# Binder design against the DUF1090 domain-containing protein from Pseudomonadaceae

Target: MADRRTLLALLLFSLCGTQKILAAPEANTACSQTRERISEQIKEARLMDDTNQRVALEARLHGLAERCRGVVAVQSNHDEIERATHLATIREAQLREALSTGDPQVIEISKRRLDQARRALEAAKR

Starting binder: SNLSKEETEEIIKELIEIYMTARKEVEEFVKENPDDPEAREAAKKALDELRDIITKKITILLSN

Computed backbone of the complex, before any changes:
């Protein structure tokens, strides 16, 4: 007969997954910060009367705007994404607490609310 | 991983069932070991860690 401590250990090990590093950098923040840095460099180039550097920096800013166009659309939804992320975090904590009750109905309600919040978050990112 | 919606729901159901089984086993272990408070606390801590792991896995699965 299997020991209960062994069964508990096996259950815990079987759920051990690899932690995936999110490859979702704050692209909106990176585009914003890079735009600000280039804008400051353009100001400096104007003050130094360096036309070649100013033109080169303006071309980089235009290229950044092109690369960030899809991210700018996501950036225009930044507040919506933050609100949806916050709600999803709350729903995750509520599911964690629902599990502690051992009540299948509370768990299912909490799982459905988390699902709704995750779907809303994914929709906001589009 | 490229999972269908039905496969995702089955995995979530299995994760919840694994937790509910572990919860029941820990409750029984606690009752059967009244003279070993350190073992009871270790079992409760392991169950709490399992709850956190399962919650995070369900959240990741629902991110699809």
């Amino acid at each position: 007969m299997a020991d209960r401590r062994t069964l508990l250990a096996l259950l815990l090990f079987s759920l051990c997954g690899t932690q995936k590093i999110l490859a979702a950098p704050e692209a909106n923040t990176a585009c914003s910060q890079t735009r600000e840095r280039i804008s400051e460099q353009i100001k400096e180039a104007r003050l130094m009367d360096d036309t070649n550097q100013r033109v080169a920096l303006e071309a980089r800013l235009h290229g950044l705007a092109e690369r960030c166009r899809g991210v700018v659309a996501v950036q225009s939804n930044h507040d919506e994404i933050e609100r949806a992320t916050h709600l999803a975090t709350i729903r995750e904590a509520q599911l964690r607490e629902a599990l502690s009750t051992g009540d299948p109905q509370v768990i299912e309600i909490s799982k459905r609310r988390l699902d709704q919040a995750r779907r809303a978050l994914e929709a906001a990112k589009r | 991983s490229n999972l269908s919606k039905e496969e995702t729901e089955e995995i979530i159901k299995e994760l919840i069932e694994i937790y509910m089984t572990a919860r029941k086993e820990v409750e029984e272990f606690v009752k059967e070991n009244p003279d070993d408070p350190e073992a009871r606390e270790a079992a409760k801590k392991a169950l709490d860690e399992l709850r956190d792991i399962i919650t995070k896995k369900i959240t990741i699965l629902l991110s699809n």

Both the structures and the verdict on whether each change helped or hurt binding come from computation, and no experiment has checked them.

## Isoleucine 12 to leucine, isoleucine 54 to valine

The first variant changed both helices of the binder. On helix 1, Ile12 packed against the target's Lys111; on helix 2, Ile54 packed against the target's Leu15. Ile12 became leucine and Ile54 became valine.

The pair underperformed the starting design in silico, so neither substitution was kept. Leu12 was left with only a light contact to Lys111, and Val54 with a light one to the target's Leu99. Valine is smaller than isoleucine, which may have cost some packing, but the two changes came together and their shares cannot be separated.

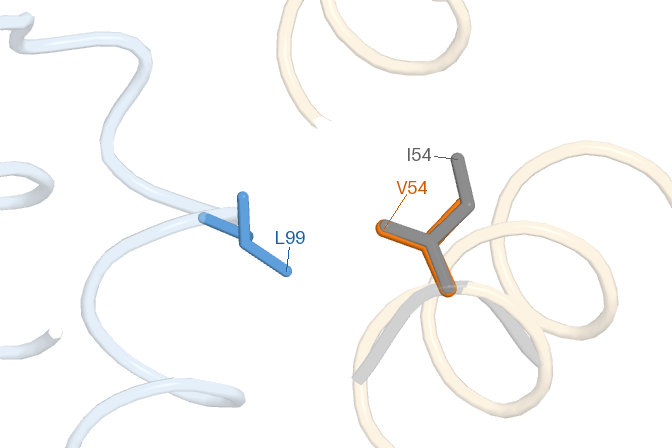
Close-up of isoleucine 54 to valine near the target's Leu99, with the old side chain gray, the new one orange and the target blue; the old binder is laid onto the new pose. Throughout, dashed lines are the polar contacts of just the one model drawn; only those that persist from model to model count as bonds in the text.

## Leucine 15 to valine

Leu15 of the binder, on helix 1, had no steady contact with the target. The substitution shortened it to valine.

In silico this variant underperformed the starting design, which stayed in place. Val15 made no steady target contact either, but the modelled pose shifted. The side chain of Tyr19 gained a hydrogen bond to the backbone of the target's Leu99, while Arg51 lost its hydrogen bond to the target's Ser100. The smaller side chain may have disturbed how the binder sits, though the contacts alone do not settle it.

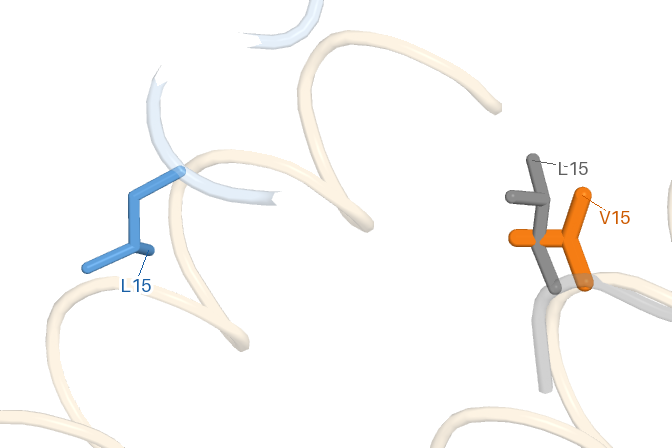
Close-up of the binder's leucine 15 to valine, with the target's own Leu15 drawn.

## Isoleucine 54 to phenylalanine

Position 54 was next changed on its own. In the starting design, Ile54 packed against the target's Leu15, and here it became phenylalanine, which is larger and aromatic.

The variant underperformed by a wide margin in silico, and isoleucine stayed. The prediction did not settle on a dependable complex, so no new contacts can be described. The added bulk was probably too much for this part of the helix.

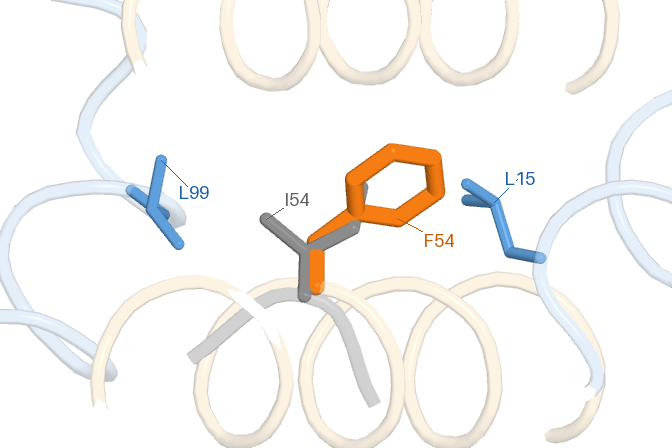
Close-up of isoleucine 54 to phenylalanine, with the variant laid onto the earlier design's pose and the target's Leu15 and Leu99 drawn.

## Arginine 23 to lysine, threonine 59 to isoleucine

Arg23, on helix 1, packed against the target's Gly102, and its side chain hydrogen-bonded to the backbone of the target's Ser100. Thr59, on helix 2, packed against the target's Glu92. The variant put lysine at 23 and isoleucine at 59.

It performed about level with the starting design in silico and was not carried forward. Lys23 packed against Ser100 and Gly102 without the hydrogen bond, and Ile59 still lay against Glu92, although nearby Thr55 lost its own packing there. Lysine keeps arginine's positive charge, which may be why the pair was tolerated.

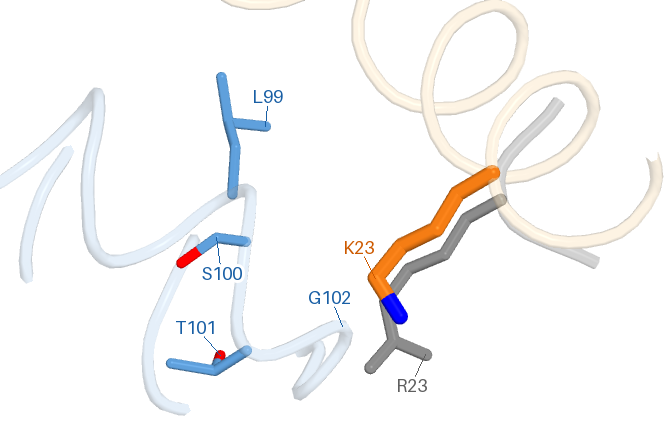
Close-up of arginine 23 to lysine beside the target's Leu99, Ser100, Thr101 and Gly102.

## Glutamate 9 to arginine, arginine 51 to glutamate

This variant reversed two charges. Glu9 formed a salt bridge with the target's Lys111, though it also sat near the like-charged Asp115. Arg51 packed against the target's Arg96, Leu99 and Ser100 and hydrogen-bonded to Ser100, despite the like charge of Arg96. Glu9 became arginine and Arg51 became glutamate.

The result fell far short of the starting design in silico, and both original residues were retained. No trustworthy arrangement of the two proteins emerged. Arg9 would bring like charge towards Lys111, a plausible cost, but the two reversals were not tested apart.

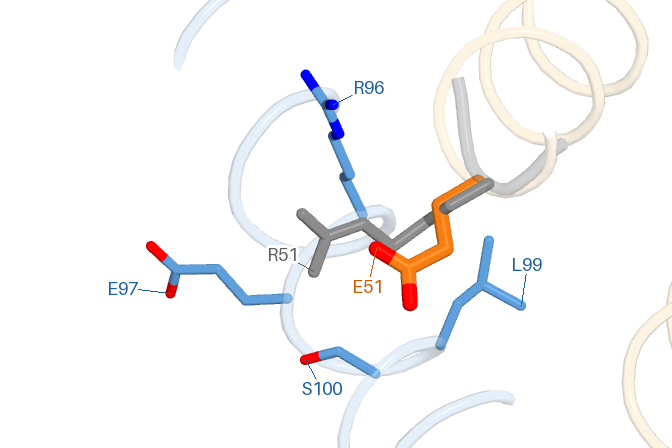
Close-up of arginine 51 to glutamate, with the target's Arg96, Glu97, Leu99 and Ser100 drawn.

## Methionine 20 to leucine, glutamate 27 to isoleucine

Met20, on helix 1, packed against the target's Gly102. Glu27, further along the same helix, had no steady target contact. They became leucine and isoleucine.

This variant outperformed the starting design in silico and became the working design, carrying both substitutions forward. Leu20 kept the packing on Gly102 and added the target's Ile107, while Ile27 still had no steady contact. The extra hydrophobic contact at 20 is a likely contributor, but the share of position 27 remains unknown.

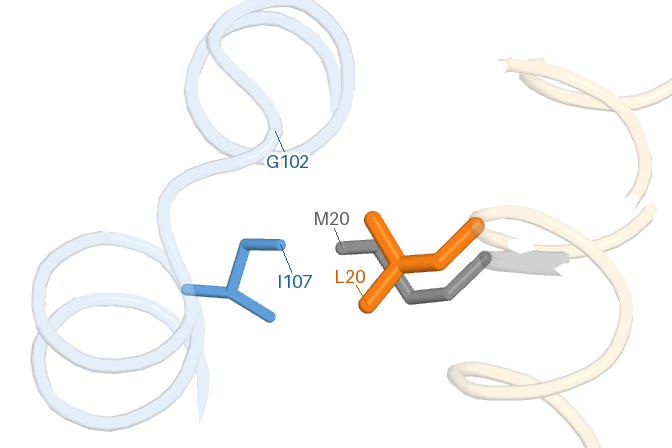
Close-up of methionine 20 to leucine beside the target's Gly102 and Ile107.

## Asparagine 64 to glutamine

Asn64 is the binder's last residue, in a loop with no steady target contact. Glutamine has the same amide group on a longer side chain.

The variant outperformed the working design in silico, and Gln64 joined Leu20 and Ile27 in it. Gln64 itself made no steady target contact. The pose shifted, however, and Arg51 exchanged its hydrogen bond to Ser100 for a salt bridge with the target's Glu97. That opposite-charge pairing may have helped, but nothing at position 64 explains the gain directly.

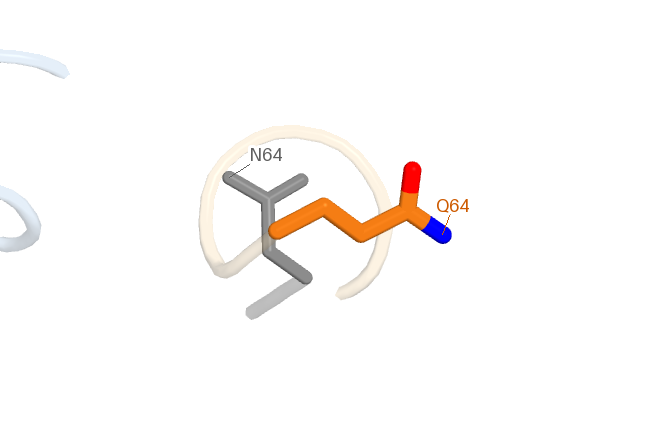
Close-up of asparagine 64 to glutamine, with no target residue near enough to be drawn.

## Alanine 43 to leucine

Ala43, on helix 2, made only a light contact with the target's Leu8. The substitution replaced it with the much bulkier leucine.

In silico the variant underperformed the working design heavily, and Ala43 stayed. Leu43 made the same slight contact with Leu8, so the modelled interface offers no explanation for the size of the drop.

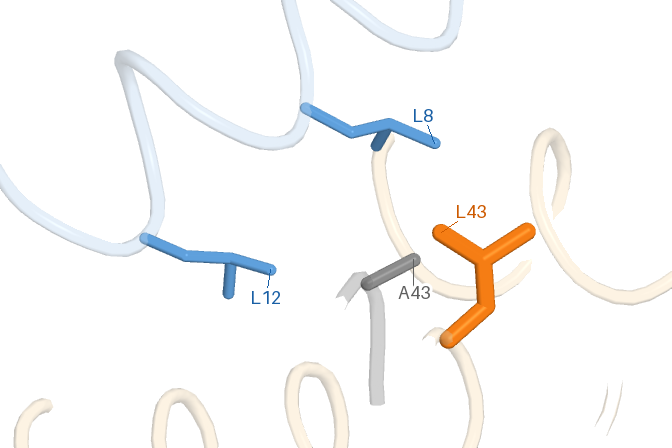
Close-up of alanine 43 to leucine, with the target's Leu8 and Leu12 drawn.

## Leucine 62 to glutamine

Near the end of helix 2, Leu62 packed against the target's Lys111, Leu114 and Asp115. Glutamine is similar in length but polar.

The working design kept its leucine, because the variant scored far below it in silico. Gln62 still packed against Leu114 and Asp115, and its side chain hydrogen-bonded to the backbone of Lys111. The pose shifted, Glu9 moved away from Asp115, and Arg51 lost its salt bridge with Glu97. The new hydrogen bond apparently did not make up for losing a hydrophobic side chain here.

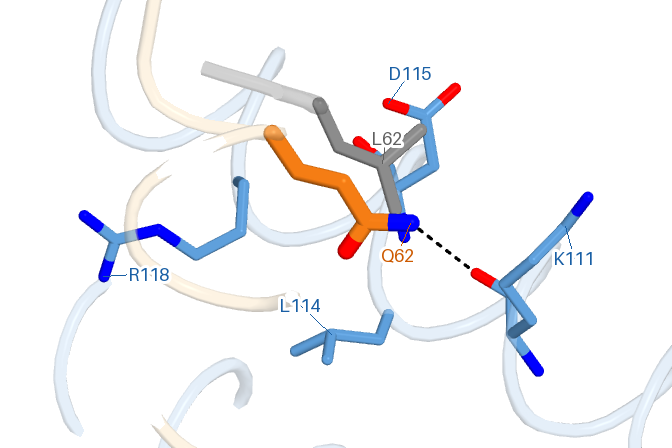
Close-up of leucine 62 to glutamine beside the target's Lys111, Leu114, Asp115 and Arg118.

## Glutamate 28 to glutamine

Glu28, on helix 1, lay in light contact with the target's Arg4. Glutamine removes the negative charge while nearly keeping the size.

This variant and the working design were about equal in silico, and the glutamate was retained. Gln28 had no steady target contact. The original touch was so slight that losing it probably mattered little.

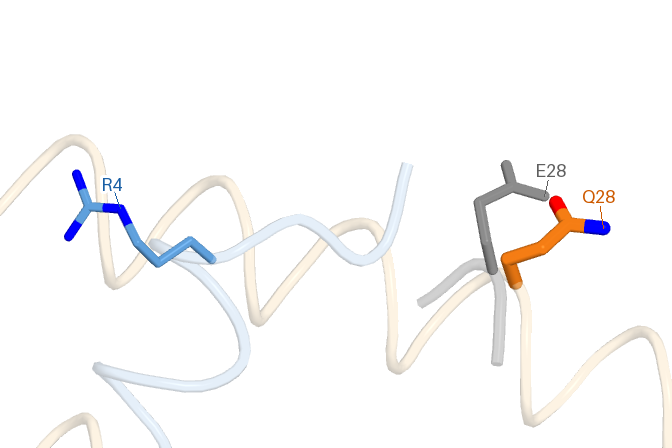
Close-up of glutamate 28 to glutamine, with the target's Arg4 drawn.

## Isoleucine 54 to phenylalanine, in the current working design

The earlier phenylalanine substitution was repeated now that the design carried Leu20, Ile27 and Gln64. In this setting Ile54 touched the target's Leu99 only lightly.

Again the variant underperformed by a large margin in silico, and Ile54 stayed. As before, the prediction gave no reliable pose. The three accumulated changes had not made room for the larger aromatic side chain, if bulk is indeed the problem.

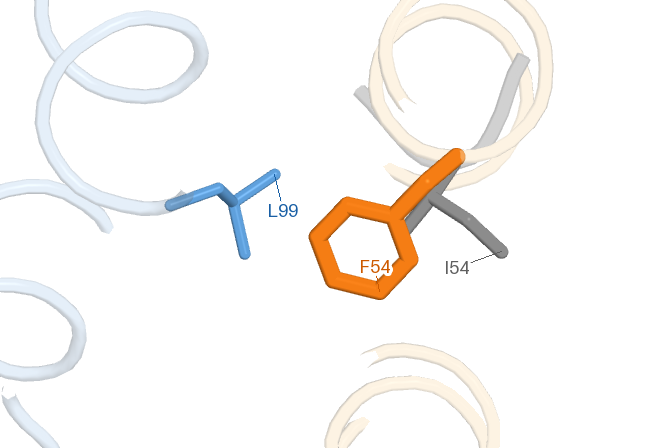
Close-up of isoleucine 54 to phenylalanine, with the variant laid onto the earlier design's pose and the target's Leu99 drawn.

## Tyrosine 19 to phenylalanine

Tyr19, on helix 1, packed against the target's Leu99. Phenylalanine keeps the aromatic ring and removes only the hydroxyl group.

The variant fell far behind the working design in silico, and Tyr19 was kept. Phe19 still packed against Leu99, but the pose shifted and the side chain of Arg51 lost its hydrogen bond to the backbone of the target's Arg96. The hydroxyl therefore seems to matter, although the contacts of residue 19 itself do not show how.

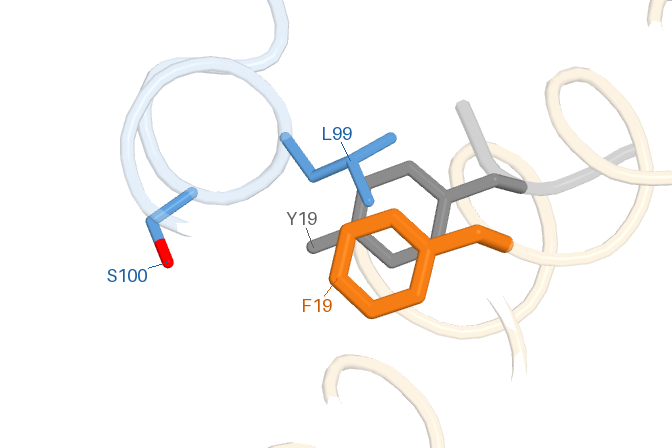
Close-up of tyrosine 19 to phenylalanine beside the target's Leu99 and Ser100.

## Glutamate 25 to glutamine, phenylalanine 29 to isoleucine

Both residues lie on helix 1. Glu25 packed against the target's Leu7, and Phe29 had no steady target contact. Glu25 became glutamine and Phe29 became isoleucine.

In silico the pair neither gained nor lost appreciably against the working design, and it was set aside. Neither new residue held a steady target contact. Elsewhere, Tyr19 gained a hydrogen bond to the backbone of Leu99 and Ile54 packed against Leu99, while Arg23 lost a hydrogen bond to the backbone of Thr101 and Arg51 lost both its hydrogen bond to the backbone of Arg96 and its salt bridge with Glu97. These gains and losses may have offset one another.

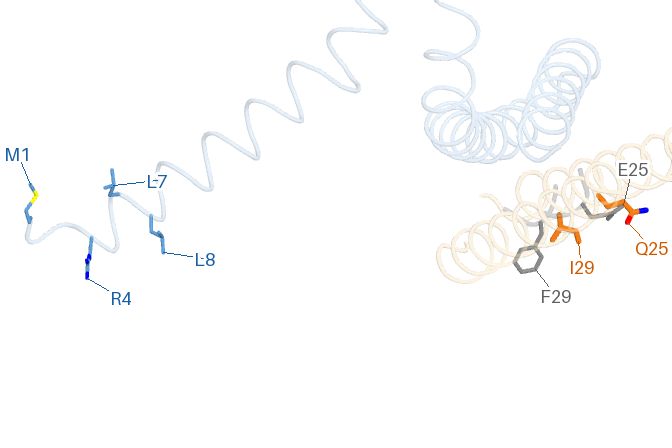
Close-up of glutamate 25 to glutamine and phenylalanine 29 to isoleucine, with the target's Met1, Arg4, Leu7 and Leu8 drawn.

## Isoleucine 54 to arginine

Position 54 was changed once more, this time to a long, charged side chain. Ile54 still made its light contact with the target's Leu99.

The arginine variant underperformed severely in silico, leaving isoleucine in the working design. The model could not place the complex with confidence. Arginine is both larger than isoleucine and charged, and either property may be unsuitable here.

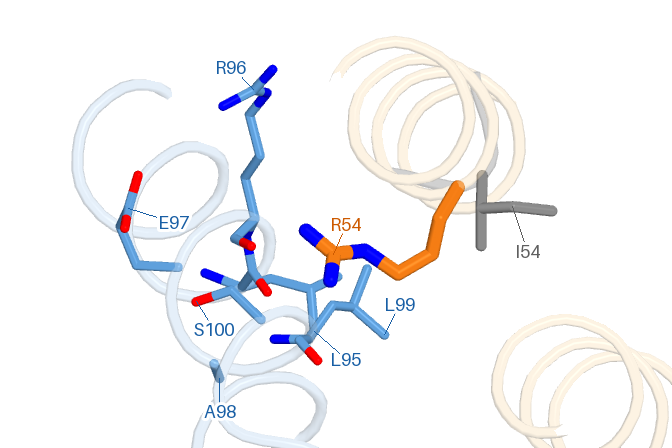
Close-up of isoleucine 54 to arginine, with the variant laid onto the earlier design's pose and the target's residues from Leu95 to Ser100 drawn.

## Arginine 23 to glutamate

In the working design, the side chain of Arg23 hydrogen-bonded to the backbone of the target's Ser100 and Thr101 and packed against Gly102. Glutamate reverses its charge and is shorter.

The variant was far worse than the working design in silico, so Arg23 remained. No dependable pose was predicted. Since lysine had been tolerated here alongside a change at 59, positive charge is a likely requirement at this position.

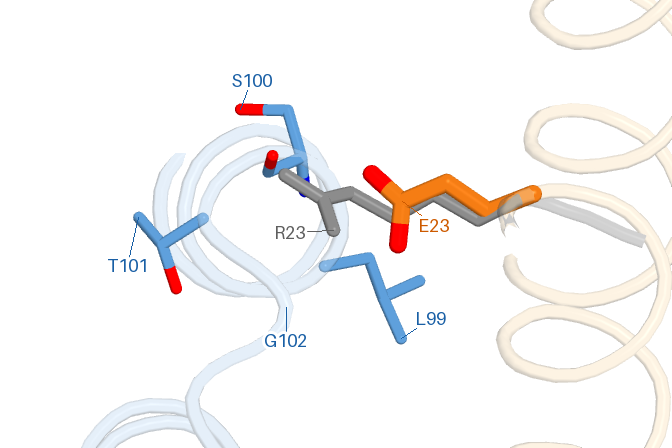
Close-up of arginine 23 to glutamate, with the variant laid onto the earlier design's pose and the target's Leu99, Ser100, Thr101 and Gly102 drawn.

## Leucine 62 to tyrosine

Position 62 was revisited with a large aromatic residue. Leu62 packed against the target's Lys111, Leu114 and Asp115.

Tyrosine outperformed leucine in silico, and Tyr62 entered the working design beside Leu20, Ile27 and Gln64. It kept all three contacts and added packing against the target's Arg118, with a shift in the pose. The larger aromatic side chain probably covers more of this surface while remaining largely hydrophobic.

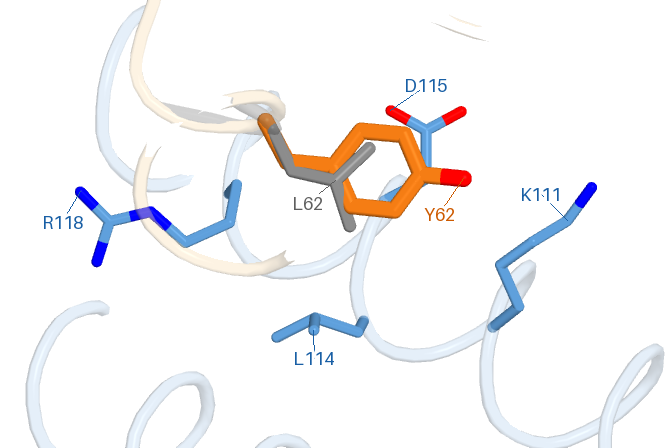
Close-up of leucine 62 to tyrosine beside the target's Lys111, Leu114, Asp115 and Arg118, with the old binder laid onto the new pose.

## Arginine 51 to leucine

By this stage Arg51 packed against the target's Arg96, Leu99 and Ser100, formed a salt bridge with Glu97 and hydrogen-bonded through its side chain to the backbone of Arg96. Leucine can pack but carries no charge.

The variant trailed the working design by a wide margin in silico, and Arg51 was retained. Leu51 still packed against Arg96 and Leu99, but the polar contacts were gone and the pose shifted. Packing alone evidently did not replace them in the prediction.

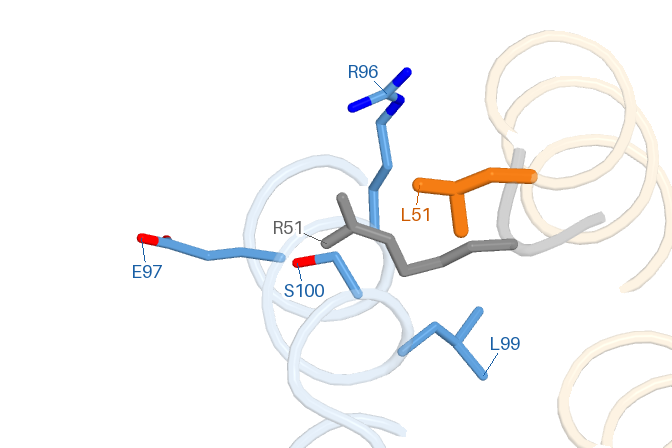
Close-up of arginine 51 to leucine beside the target's Arg96, Glu97, Leu99 and Ser100.

## Tyrosine 62 to leucine, serine 63 to asparagine

This variant returned position 62 to leucine and changed its neighbor. Tyr62 packed against the target's Lys111, Leu114, Asp115 and Arg118, and Ser63 hydrogen-bonded to Arg118. Ser63 became asparagine.

It underperformed the working design by a large margin in silico, and neither substitution was adopted. Leu62 lost the packing on Arg118, while Asn63 kept the hydrogen bond to Arg118 and packed against it too. Arg23 also lost its hydrogen bond to the backbone of Thr101. Losing the tyrosine likely contributed, in line with the direct comparison at 62, but the effect of Asn63 was not isolated.

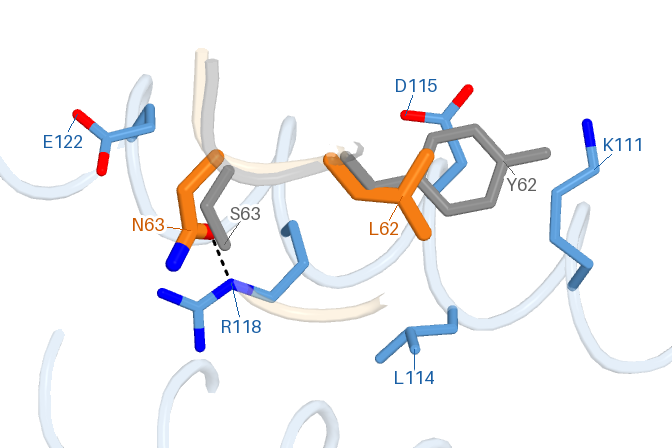
Close-up of tyrosine 62 to leucine and serine 63 to asparagine, with the target's Lys111, Leu114, Asp115, Arg118 and Glu122 drawn.

## The final design

The best design carried Leu20, Ile27, Tyr62 and Gln64, and it was predicted to be far better than the starting binder.

Final binder: SNLSKEETEEIIKELIEIYLTARKEVIEFVKENPDDPEAREAAKKALDELRDIITKKITILYSQ

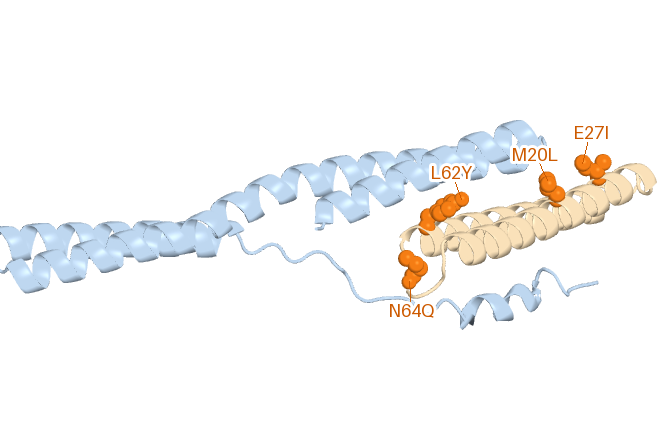
The whole final complex, with the target pale blue, the binder pale orange and the side chains that differ from the start shown as orange spheres.

## What this target wants from a binder

The predictions favored two binder helices set against the target's stretch from Glu92 to Gly102 and its helix from Ile107 to Arg118. Positions 19, 20, 23, 51 and 62 carried much of that interface.

At 51, arginine was favored: it can pack near Leu99 while pairing with Glu97, and leucine fared far worse. At 23, a positive side chain was favored near Ser100 to Gly102. Arginine was retained, lysine was tolerated in a paired change, and glutamate failed. Tyrosine was preferred to phenylalanine at 19, even though both packed against Leu99.

Position 62 favored a large, mostly hydrophobic side chain over Lys111, Leu114, Asp115 and Arg118. Tyrosine did better than leucine, and glutamine did much worse. Leucine at 20 was associated with a gain and reached Ile107, but it arrived together with Ile27.

Isoleucine is the safest choice at 54. Phenylalanine and arginine both failed there, and valine was part of a weaker pair. The predictions also advise against enlarging Ala43 or trimming Leu15, even though neither loss is explained by target contacts. Glu9, opposite Lys111, is worth keeping, though its reversal was tested only together with that of Arg51.

Changes at 25, 28 and 29 made little difference, which suggests more freedom at that end of helix 1.